Biochemist: The target is the molybdopterin synthase sulfur carrier subunit from Tissierellia: MKVEVRYFATLRSKGIKKETIELPNEMQVSELLEKLNIKDEDVAILLVNGIITTSDTIIQDKDTISLFPPVGGG

The starting binder is an antibody Fv: VH: EVKLVESEGGLVQPGSSMKFSCTASGFTFSDYNMAWVRQVPGKGLEWVANILVILNLIDYLDSLKSRFIISRDNAKNILYLQMSSLKSEDTATYYCARLEGYYSLDYWGQGTTLTVSS VL: DIVMTQSQKFMSTSVGDRVSVTCKASQNRSYYLAWYQQKPGQSPKALIYSVSTRFSGVPDRFTGSGSGTDFTLTINNVQSEDLAYFCQQSSYARLTFGGGTKLEIK

Structure prediction before any mutation:
């Protein structure tokens, strides 16, 4: 299956804004983040197909996953 | 000075609807994420809903999602909470609060009390 | 959802003491941990965000620490007030609170 991952703000540290990733099967977003070497704590907002959710959401074929880091607090 | 002022509370019967407003001042309201949090008498705090600046994203406590609607008017600096099909367990003091970037609540309103009783 | 537990509902202490208020998360995903103080009849006031960072104007006698599932608010030089302290976690923009700890000054 193929998914699109979109990176925002500081998560674009390697200059990549989005990428298509081929996955062998359905999995939780947490498993995808692990494959991408992205820590849970580095993601403040997670969207799957434009809907806010948590990392236990099951990824399906052709899903779009958007990752937003925390913004600085005062 | 950051200030958040909730509208007046009330006593309503089960099944009724109620809308709270929260007037914000002392900061650029449209730049900040906002939340509602409630405090049940004799119990702890419970997060109700967020409305985020980014993409106007909205999220709710799952048990409230079907009955509560958070919204905002950035031109008037007002945050809203529309509550419908009210139940006795919705009896609480409701706080308007400002979210900062690590999703803590840096400023709170004085609170407004809803009582749902037959 | 993540449950936040403050196992001590009441703690006896004296003015000038050092006291530690604890908070335990049900899951190891509580990275954005905050602490609040609440006086009777008042709204909560923010003390600490992101585990250990004090908000502006908060005295340094309040110290946050911890990681994983175990978090602590340390209060040095306890003052004579009837105060409650709450922890709060955020994970993927969803918030949960501990049940609170009330200091009883003796």
């Amino acid at each position: 299956m193929k998914v699109e991952v979109r990176y925002f703000a500081t998560l674009r540290s390697k200059g990549i804004k989005k990428e298509t990733i081929e996955l062998p099967n359905e999995m939780q977003v947490s498993e995808l983040l692990e494959k991408l070497n992205i820590k849970d704590e580095d993601v403040a907002i997670l969207l799957v197909n434009g809907i806010i959710t948590t990392s236990d959401t099951i990824i399906q074929d052709k899903d779009t996953i958007s990752l937003f880091p925390p913004v600085g607090g005062g | 000075e950051v200030k958040l002022v909730e509208s007046e509370g009330g006593l309503v019967q089960p099944g009724s609807s109620m809308k709270f407003s929260c007037t914000a001042s002392g900061f650029t309201f449209s730049d900040y994420n906002m939340a509602w949090v409630r405090q049940v008498p004799g119990k702890g705090l419970e997060w109700v809903a967020n409305i985020l600046v980014i993409l106007n994203l909205i999220d709710y406590l799952d048990s409230l999602k079907s009955r509560f609607i958070i919204s905002r008017d950035n031109a008037k600096n007002i945050l809203y909470l529309q509550m419908s099909s009210l139940k006795s367990e919705d009896t609480a003091t409701y706080y308007c609060a400002r979210l900062e970037g690590y999703y803590s609540l840096d400023y709170w309103g004085q609170g407004t009390t809803l009582t749902v009783s037959s | 959802d993540i449950v936040m537990t403050q196992s001590q509902k009441f703690m006896s202490t004296s003015v000038g003491d050092r006291v530690s208020v604890t908070c335990k998360a049900s899951q190891n995903r509580s990275y954005y941990l905050a602490w609040y103080q609440q006086k009777p009849g008042q709204s909560p006031k923010a003390l600490i965000y992101s585990v250990s960072t004090r908000f502006s104007g908060v005295p340094d006698r309040f110290t946050g620490s911890g990681s994983g599932t175990d978090f602590t608010l340390t209060i040095n030089n306890v003052q004579s007030e009837d105060l409650a302290y709450f922890c709060q976690q955020s994970s993927y923009a969803r918030l949960t609170f501990g049940g609170g700890t009330k200091l009883e000054i003796k």

Where do they meet?

Structural biologist: The structures and binding changes here are all computed, and none is confirmed by measurement. H: and L: mark the heavy and light chains, each numbered sequentially, and target residues have no prefix.

In CDR-H2, H:L52, H:I54, H:L57 and H:D59 rest against I45, F68, L47 and I52, respectively. CDR-H3 reaches I45 and P70, while the light chain meets the stretch from D40 to L46, along with T54, S55 and P70. This Fv is our first working design.

Biochemist: What happens with Y to L at position H:103, R to Y at L:29 and Y to F at L:31?

Structural biologist: This variant is predicted to weaken binding greatly. Beforehand, H:Y103 in CDR-H3 lies against I45, while in CDR-L1, L:R29 grazes D40, S55 and D56, and L:Y31 has no stable partner. Removing a positive charge near acids may hurt, but the variant has no reliable pose to check.

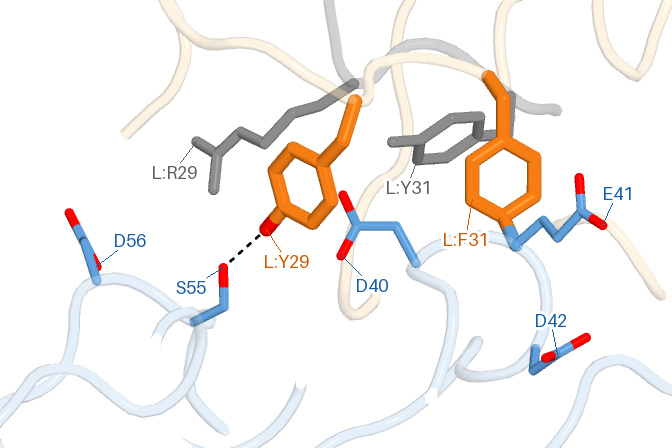
R to Y at L:29 and Y to F at L:31, with old side chains gray, new ones orange, and target residues, including D40, E41 and D56, blue. Throughout, dashed lines are the polar contacts of just the one model drawn; some don't hold up in repeat predictions, and the text doesn't count them.

Biochemist: And L to V at position H:52, Y to K at H:102 and Y to D at H:103?

Structural biologist: Binding is predicted to weaken sharply. H:L52 and H:Y103 originally cover I45, and H:Y102 covers P70. The new contacts are uncertain, but a shorter side chain and added charges probably suit this nonpolar surface poorly.

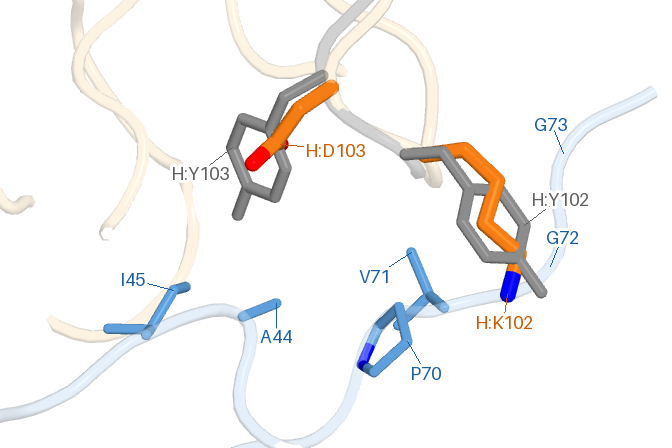
Y to K at H:102 and Y to D at H:103, laid onto the earlier pose near A44, I45 and P70.

Biochemist: What about Y to G at position L:31, Y to V at L:49 and Y to W at L:92?

Structural biologist: Together they are predicted to weaken binding. Neither L:Y31 nor the framework residue L:Y49 engages the target steadily, but L:Y92 in CDR-L3 hydrogen-bonds to D40 and nestles against V43, L46, T54 and S55. Tryptophan is bulkier and lacks the hydroxyl, a possible cause, though the variant cannot be placed confidently.

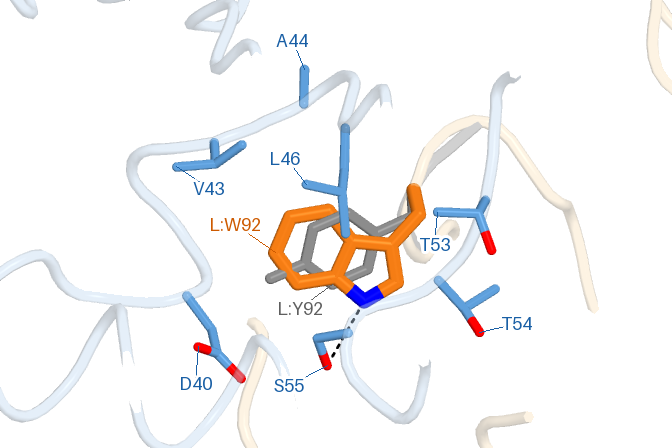
Y to W at L:92, with D40, V43, L46, T54 and S55.

Biochemist: How about G to N at position H:101, Y to V at L:92 and A to L at L:93?

Structural biologist: That is predicted to weaken binding severely. In the working design, H:G101 skims P70 through G73, and L:A93 forms a backbone hydrogen bond with A44. Valine cannot supply the ring or hydroxyl of L:Y92, but the new geometry is unresolved and any of these mutations could contribute.

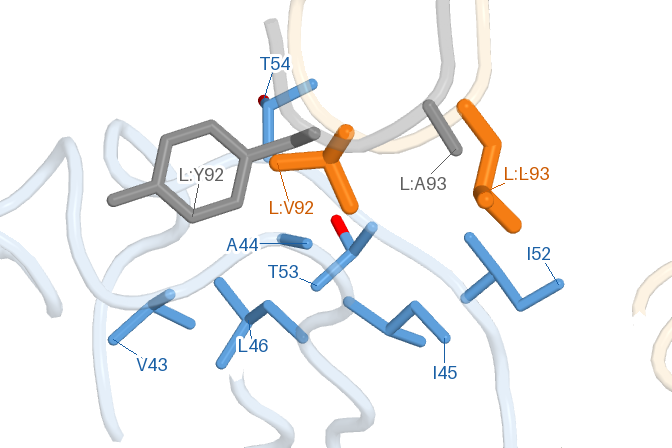
Y to V at L:92 and A to L at L:93, with V43, A44, I45 and L46.

Biochemist: And G to S at position H:101, Y to D at L:31 and Y to L at L:32?

Structural biologist: The prediction is much weaker binding. L:Y32 starts out against E41, A44 and P70, hydrogen-bonded to the E41 backbone. No dependable pose emerges afterward, so I can only infer a cost from losing that ring or bringing aspartate near the target's acids.

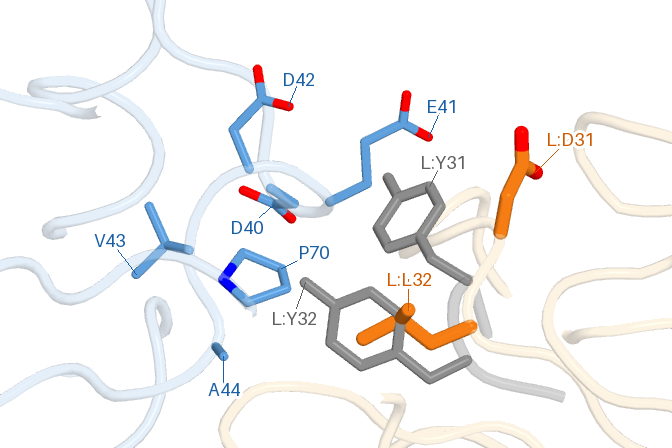
Y to L at L:32 and Y to D at L:31, with D40, E41, D42 and P70.

Biochemist: What of I to L at position H:54, Y to H at H:103 and Y to F at L:32?

Structural biologist: This variant is predicted to strengthen binding and becomes the working design. H:L54 keeps the F68 contact and adds I45, while residue H:103 shifts from I45 to P70. L:F32 gives up the hydrogen bond but still meets E41 and P70. Elsewhere, H:Y102 gains A44 and I45, and L:R29 forms a salt bridge with D40. The loops seem to settle into a closer fit, though no single mutation can take the credit.

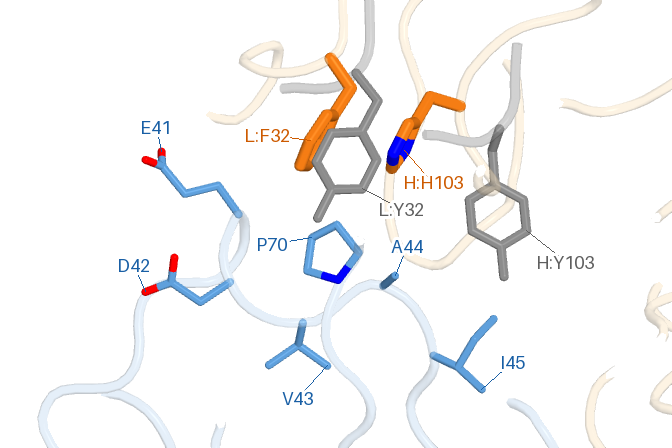
Y to F at L:32 and Y to H at H:103, with E41, A44, I45 and P70.

Biochemist: What does Y to K at position L:31 do alone?

Structural biologist: It is predicted to strengthen binding, and it is carried forward. The tyrosine by now leans on E41; lysine preserves that contact and adds a salt bridge with D42. Matching the charge of this acidic helix apparently outweighs H:Y102 losing touch with P70.

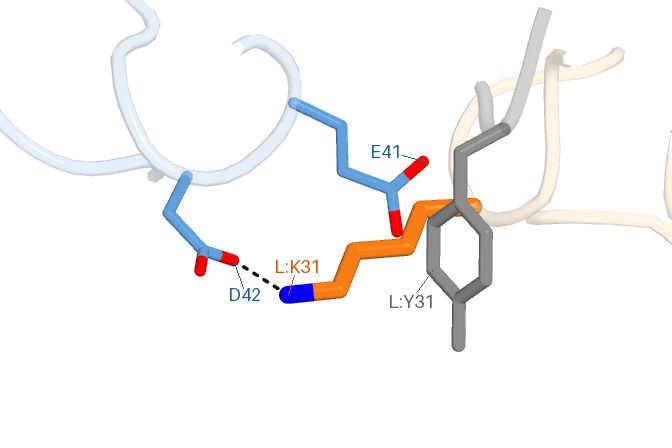
Y to K at L:31, with E41 and D42.

Biochemist: And L to N at position H:57, Y to G at H:102 and F to R at L:32?

Structural biologist: These are predicted to weaken binding substantially. H:L57 ordinarily covers L47, H:Y102 covers A44, I45 and V71, and L:F32 covers P70. The variant's placement is uncertain, but stripping away so much nonpolar surface is a likely cause.

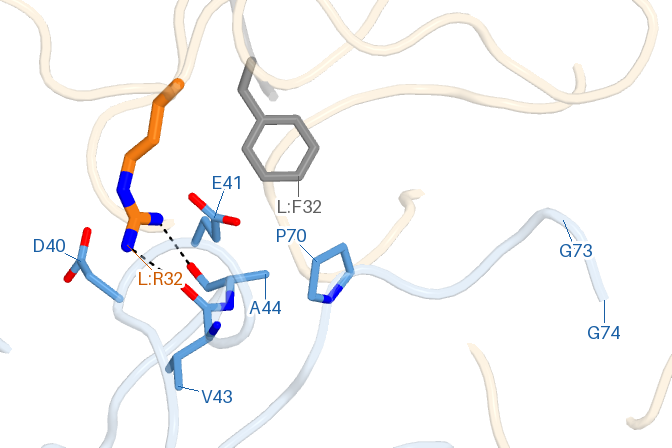
F to R at L:32, with D40, E41, A44 and P70.

Biochemist: What about just H to V at position H:103?

Structural biologist: Predicted binding weakens greatly. Histidine lies against P70, whereas valine finds no lasting contact, and L:F32 picking up E41 does not compensate. A short, branched side chain probably cannot reach the proline as a ring can.

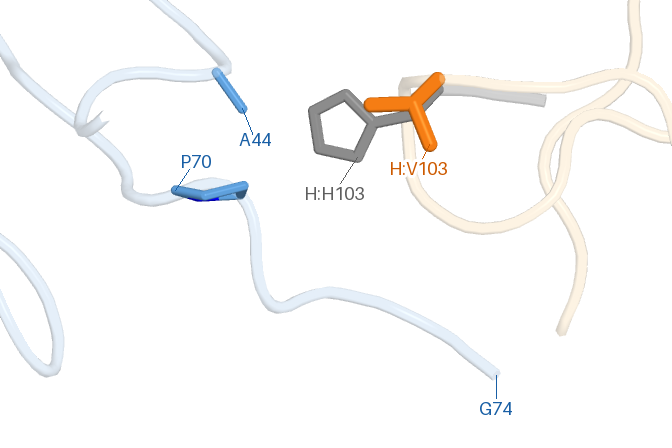
H to V at H:103, with A44, P70 and G74.

Biochemist: And A to M at position L:93?

Structural biologist: That mutation is predicted to weaken binding. Methionine reaches I45 and I52, but the backbone hydrogen bond to A44 disappears and H:L54 loses I45. The long side chain may gain its contacts by disturbing its neighbors.

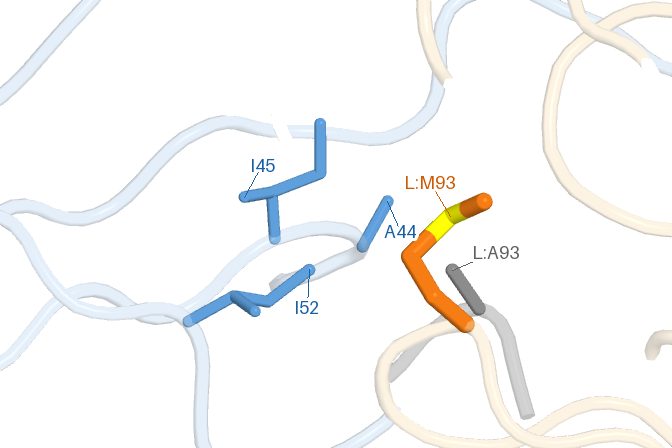
A to M at L:93, with A44, I45 and I52.

Biochemist: How about S to A at position L:90, S to R at L:91 and L to F at L:95?

Structural biologist: Binding is predicted to strengthen, and all three CDR-L3 mutations enter the working design. Where L:S91 only brushes D40, arginine forms salt bridges with D40 and D56 and a hydrogen bond to S55. L:Y92 also gains a bond to S55, although L:A93 loses its bond to A44 and L:R94 leaves T54. Positions L:90 and L:95 make no steady target contact before or after, so arginine is a plausible driver, but no variant isolates it.

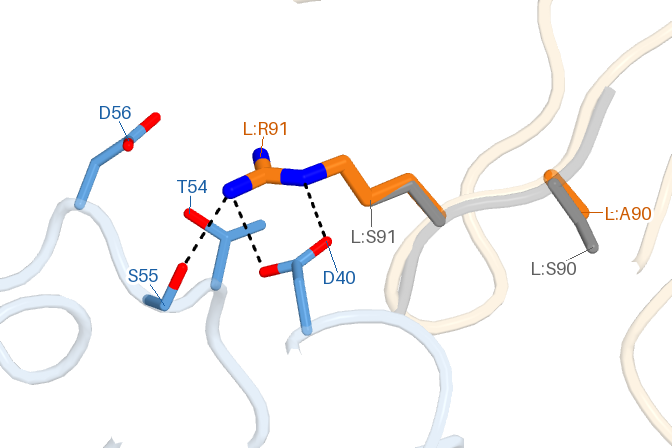
S to R at L:91 and S to A at L:90, with D40, T54, S55 and D56.

Biochemist: What does A to V at position L:93 do?

Structural biologist: Predicted binding is essentially unchanged, so alanine stays. Either residue only grazes A44 and I45. In this setting there seems to be room for a little more bulk, with nothing gained by it.

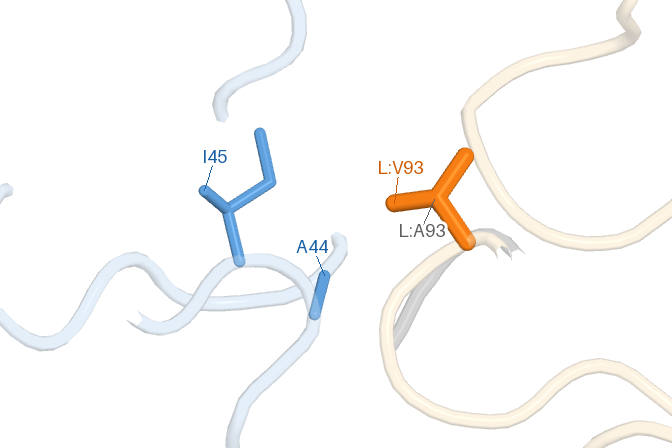
A to V at L:93, with A44 and I45.

Biochemist: And Y to S at position L:92?

Structural biologist: It is predicted to weaken binding sharply. Serine hydrogen-bonds to the backbone of L46 and T53 and still touches T54, but loses tyrosine's bonds to D40 and S55 and most of its packing. L:R29, L:S30 and L:K31 also lose contacts with E41, though L:F32 gains E41 and H:H103 gains A44. The tyrosine probably both fills this site and helps position CDR-L1.

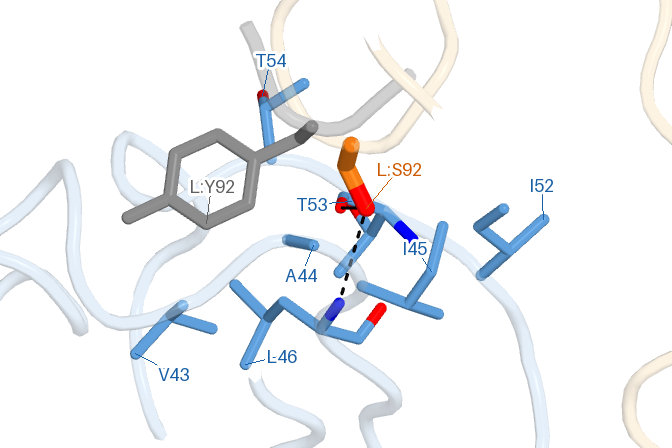
Y to S at L:92, with V43, L46, T53 and T54.

Biochemist: What about Y to L at position H:102?

Structural biologist: Much weaker binding is predicted. Leucine retains I45 but not A44 or V71. H:L54 also slips off I45, and hydrogen bonds from L:K31 to E41 and L:Y92 to S55 vanish, while L:R94 regains T54. Being hydrophobic seems insufficient here without tyrosine's breadth.

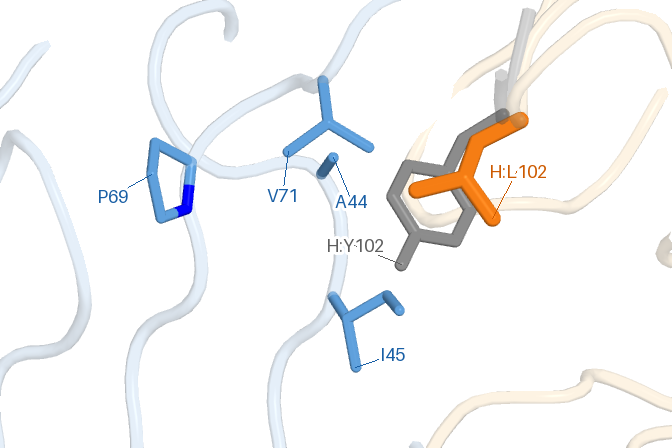
Y to L at H:102, with A44, I45, P69 and V71.

Biochemist: And H to Y at position H:103, K to Y at L:31 and R to S at L:91?

Structural biologist: Restoring these starting residues is predicted to weaken binding greatly. H:Y103 keeps the P70 contact and adds A44, and L:Y31 still meets E41. However, the salt bridges from L:31 to D42 and from L:91 to D40 and D56 are gone, as is hydrogen bonding between L:S30 and E41. That suggests the charge pairing matters, without separating the contributions.

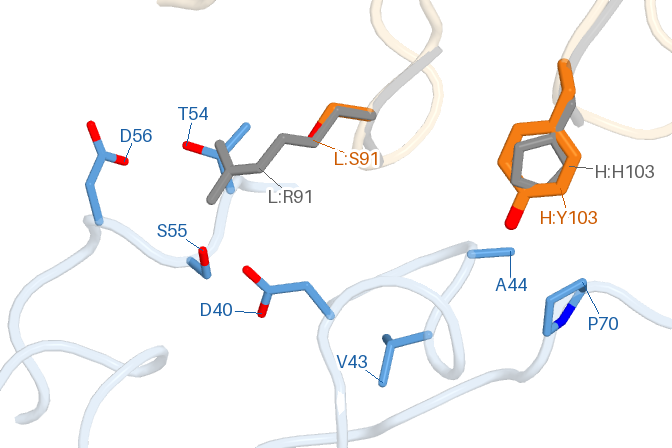
H to Y at H:103 and R to S at L:91, with D40, A44, D56 and P70.

Biochemist: What of L to R at position H:54, Y to F at H:102 and R to L at L:29?

Structural biologist: They are predicted to weaken binding severely. The working design has H:L54 on I45 and F68, and L:R29 paired with D40 and E41. The mutations would put charge on a nonpolar patch and remove it from an acidic one. That may explain the loss, but the pose is unreliable, and the effect of removing the H:Y102 hydroxyl remains unknown.

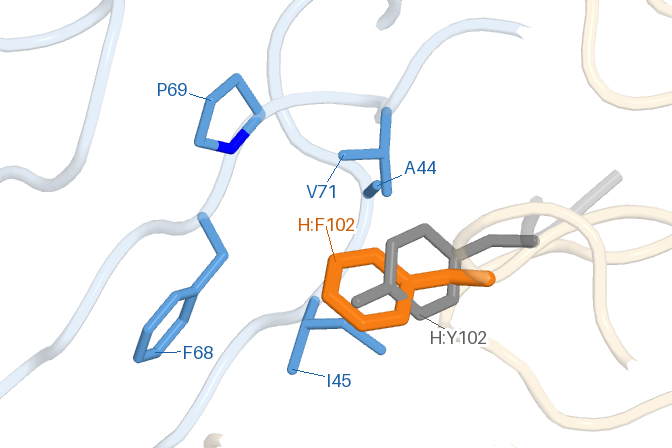
Y to F at H:102, with A44, I45, F68 and V71.

Biochemist: And L to I at position H:55, S to Y at L:30 and Y to W at L:92?

Structural biologist: This variant is predicted to weaken binding greatly. H:L55 has only glancing contact with L47 and F68, whereas L:S30 hydrogen-bonds to E41, and L:Y92 to D40 and S55. Larger rings may disrupt that network, though the new contacts cannot be assigned. Both variants with L:W92 fare worse, but each carries other mutations.

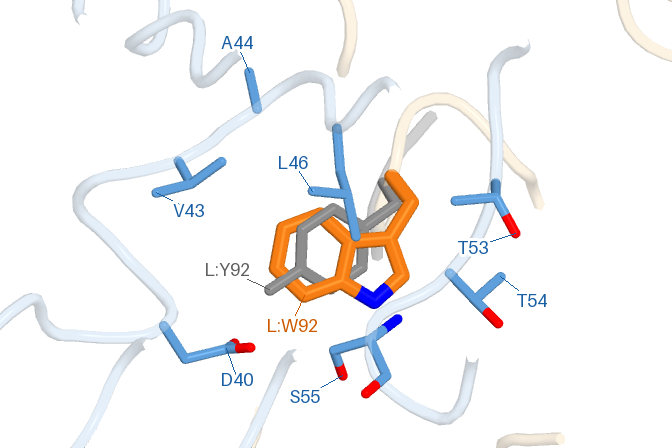
Y to W at L:92, with D40, V43, L46, T54 and S55.

Biochemist: Which design comes out best overall?

Structural biologist: The one carrying H:L54, H:H103, L:K31, L:F32, L:A90, L:R91 and L:F95. Its interface is modelled confidently, and it is predicted to bind far more strongly than the start.

Its sequence is: VH: EVKLVESEGGLVQPGSSMKFSCTASGFTFSDYNMAWVRQVPGKGLEWVANILVLLNLIDYLDSLKSRFIISRDNAKNILYLQMSSLKSEDTATYYCARLEGYHSLDYWGQGTTLTVSS VL: DIVMTQSQKFMSTSVGDRVSVTCKASQNRSKFLAWYQQKPGQSPKALIYSVSTRFSGVPDRFTGSGSGTDFTLTINNVQSEDLAYFCQQARYARFTFGGGTKLEIK

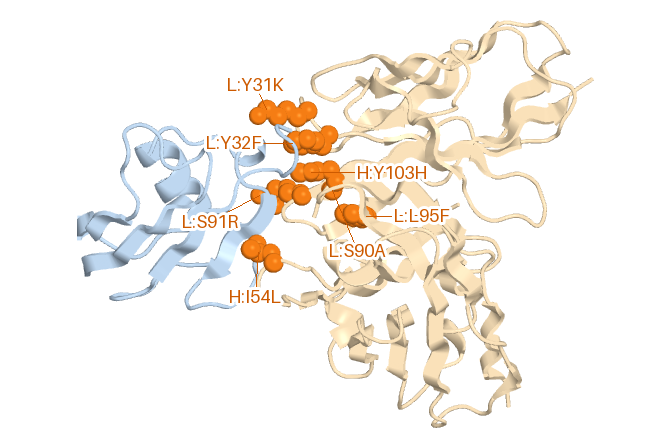
The whole final complex, with the target pale blue, the binder pale orange and side chains that differ from the start as orange spheres.

Biochemist: So what does this target want from a binder?

Structural biologist: The predictions favor positive side chains at L:29, L:31 and L:91, facing D40, E41, D42 and D56, with a small hydrogen-bonding residue at L:30. Over I45, L47 and F68, they favor nonpolar cover, supplied by leucines at H:52, H:54 and H:57, and beside P70 and G74, a ring such as L:F32.

Single mutations give the clearest support for lysine at L:31 and for three rings: tyrosine at L:92 to combine packing with hydrogen bonding, tyrosine at H:102 to span A44, I45 and V71, and histidine at H:103 against P70. The predictions argue against shrinking those rings or putting a long side chain at L:93. More tentatively, since these mutations come in groups, they disfavor tryptophan at L:92, an acid facing the acidic helix, and new charges over the nonpolar patch.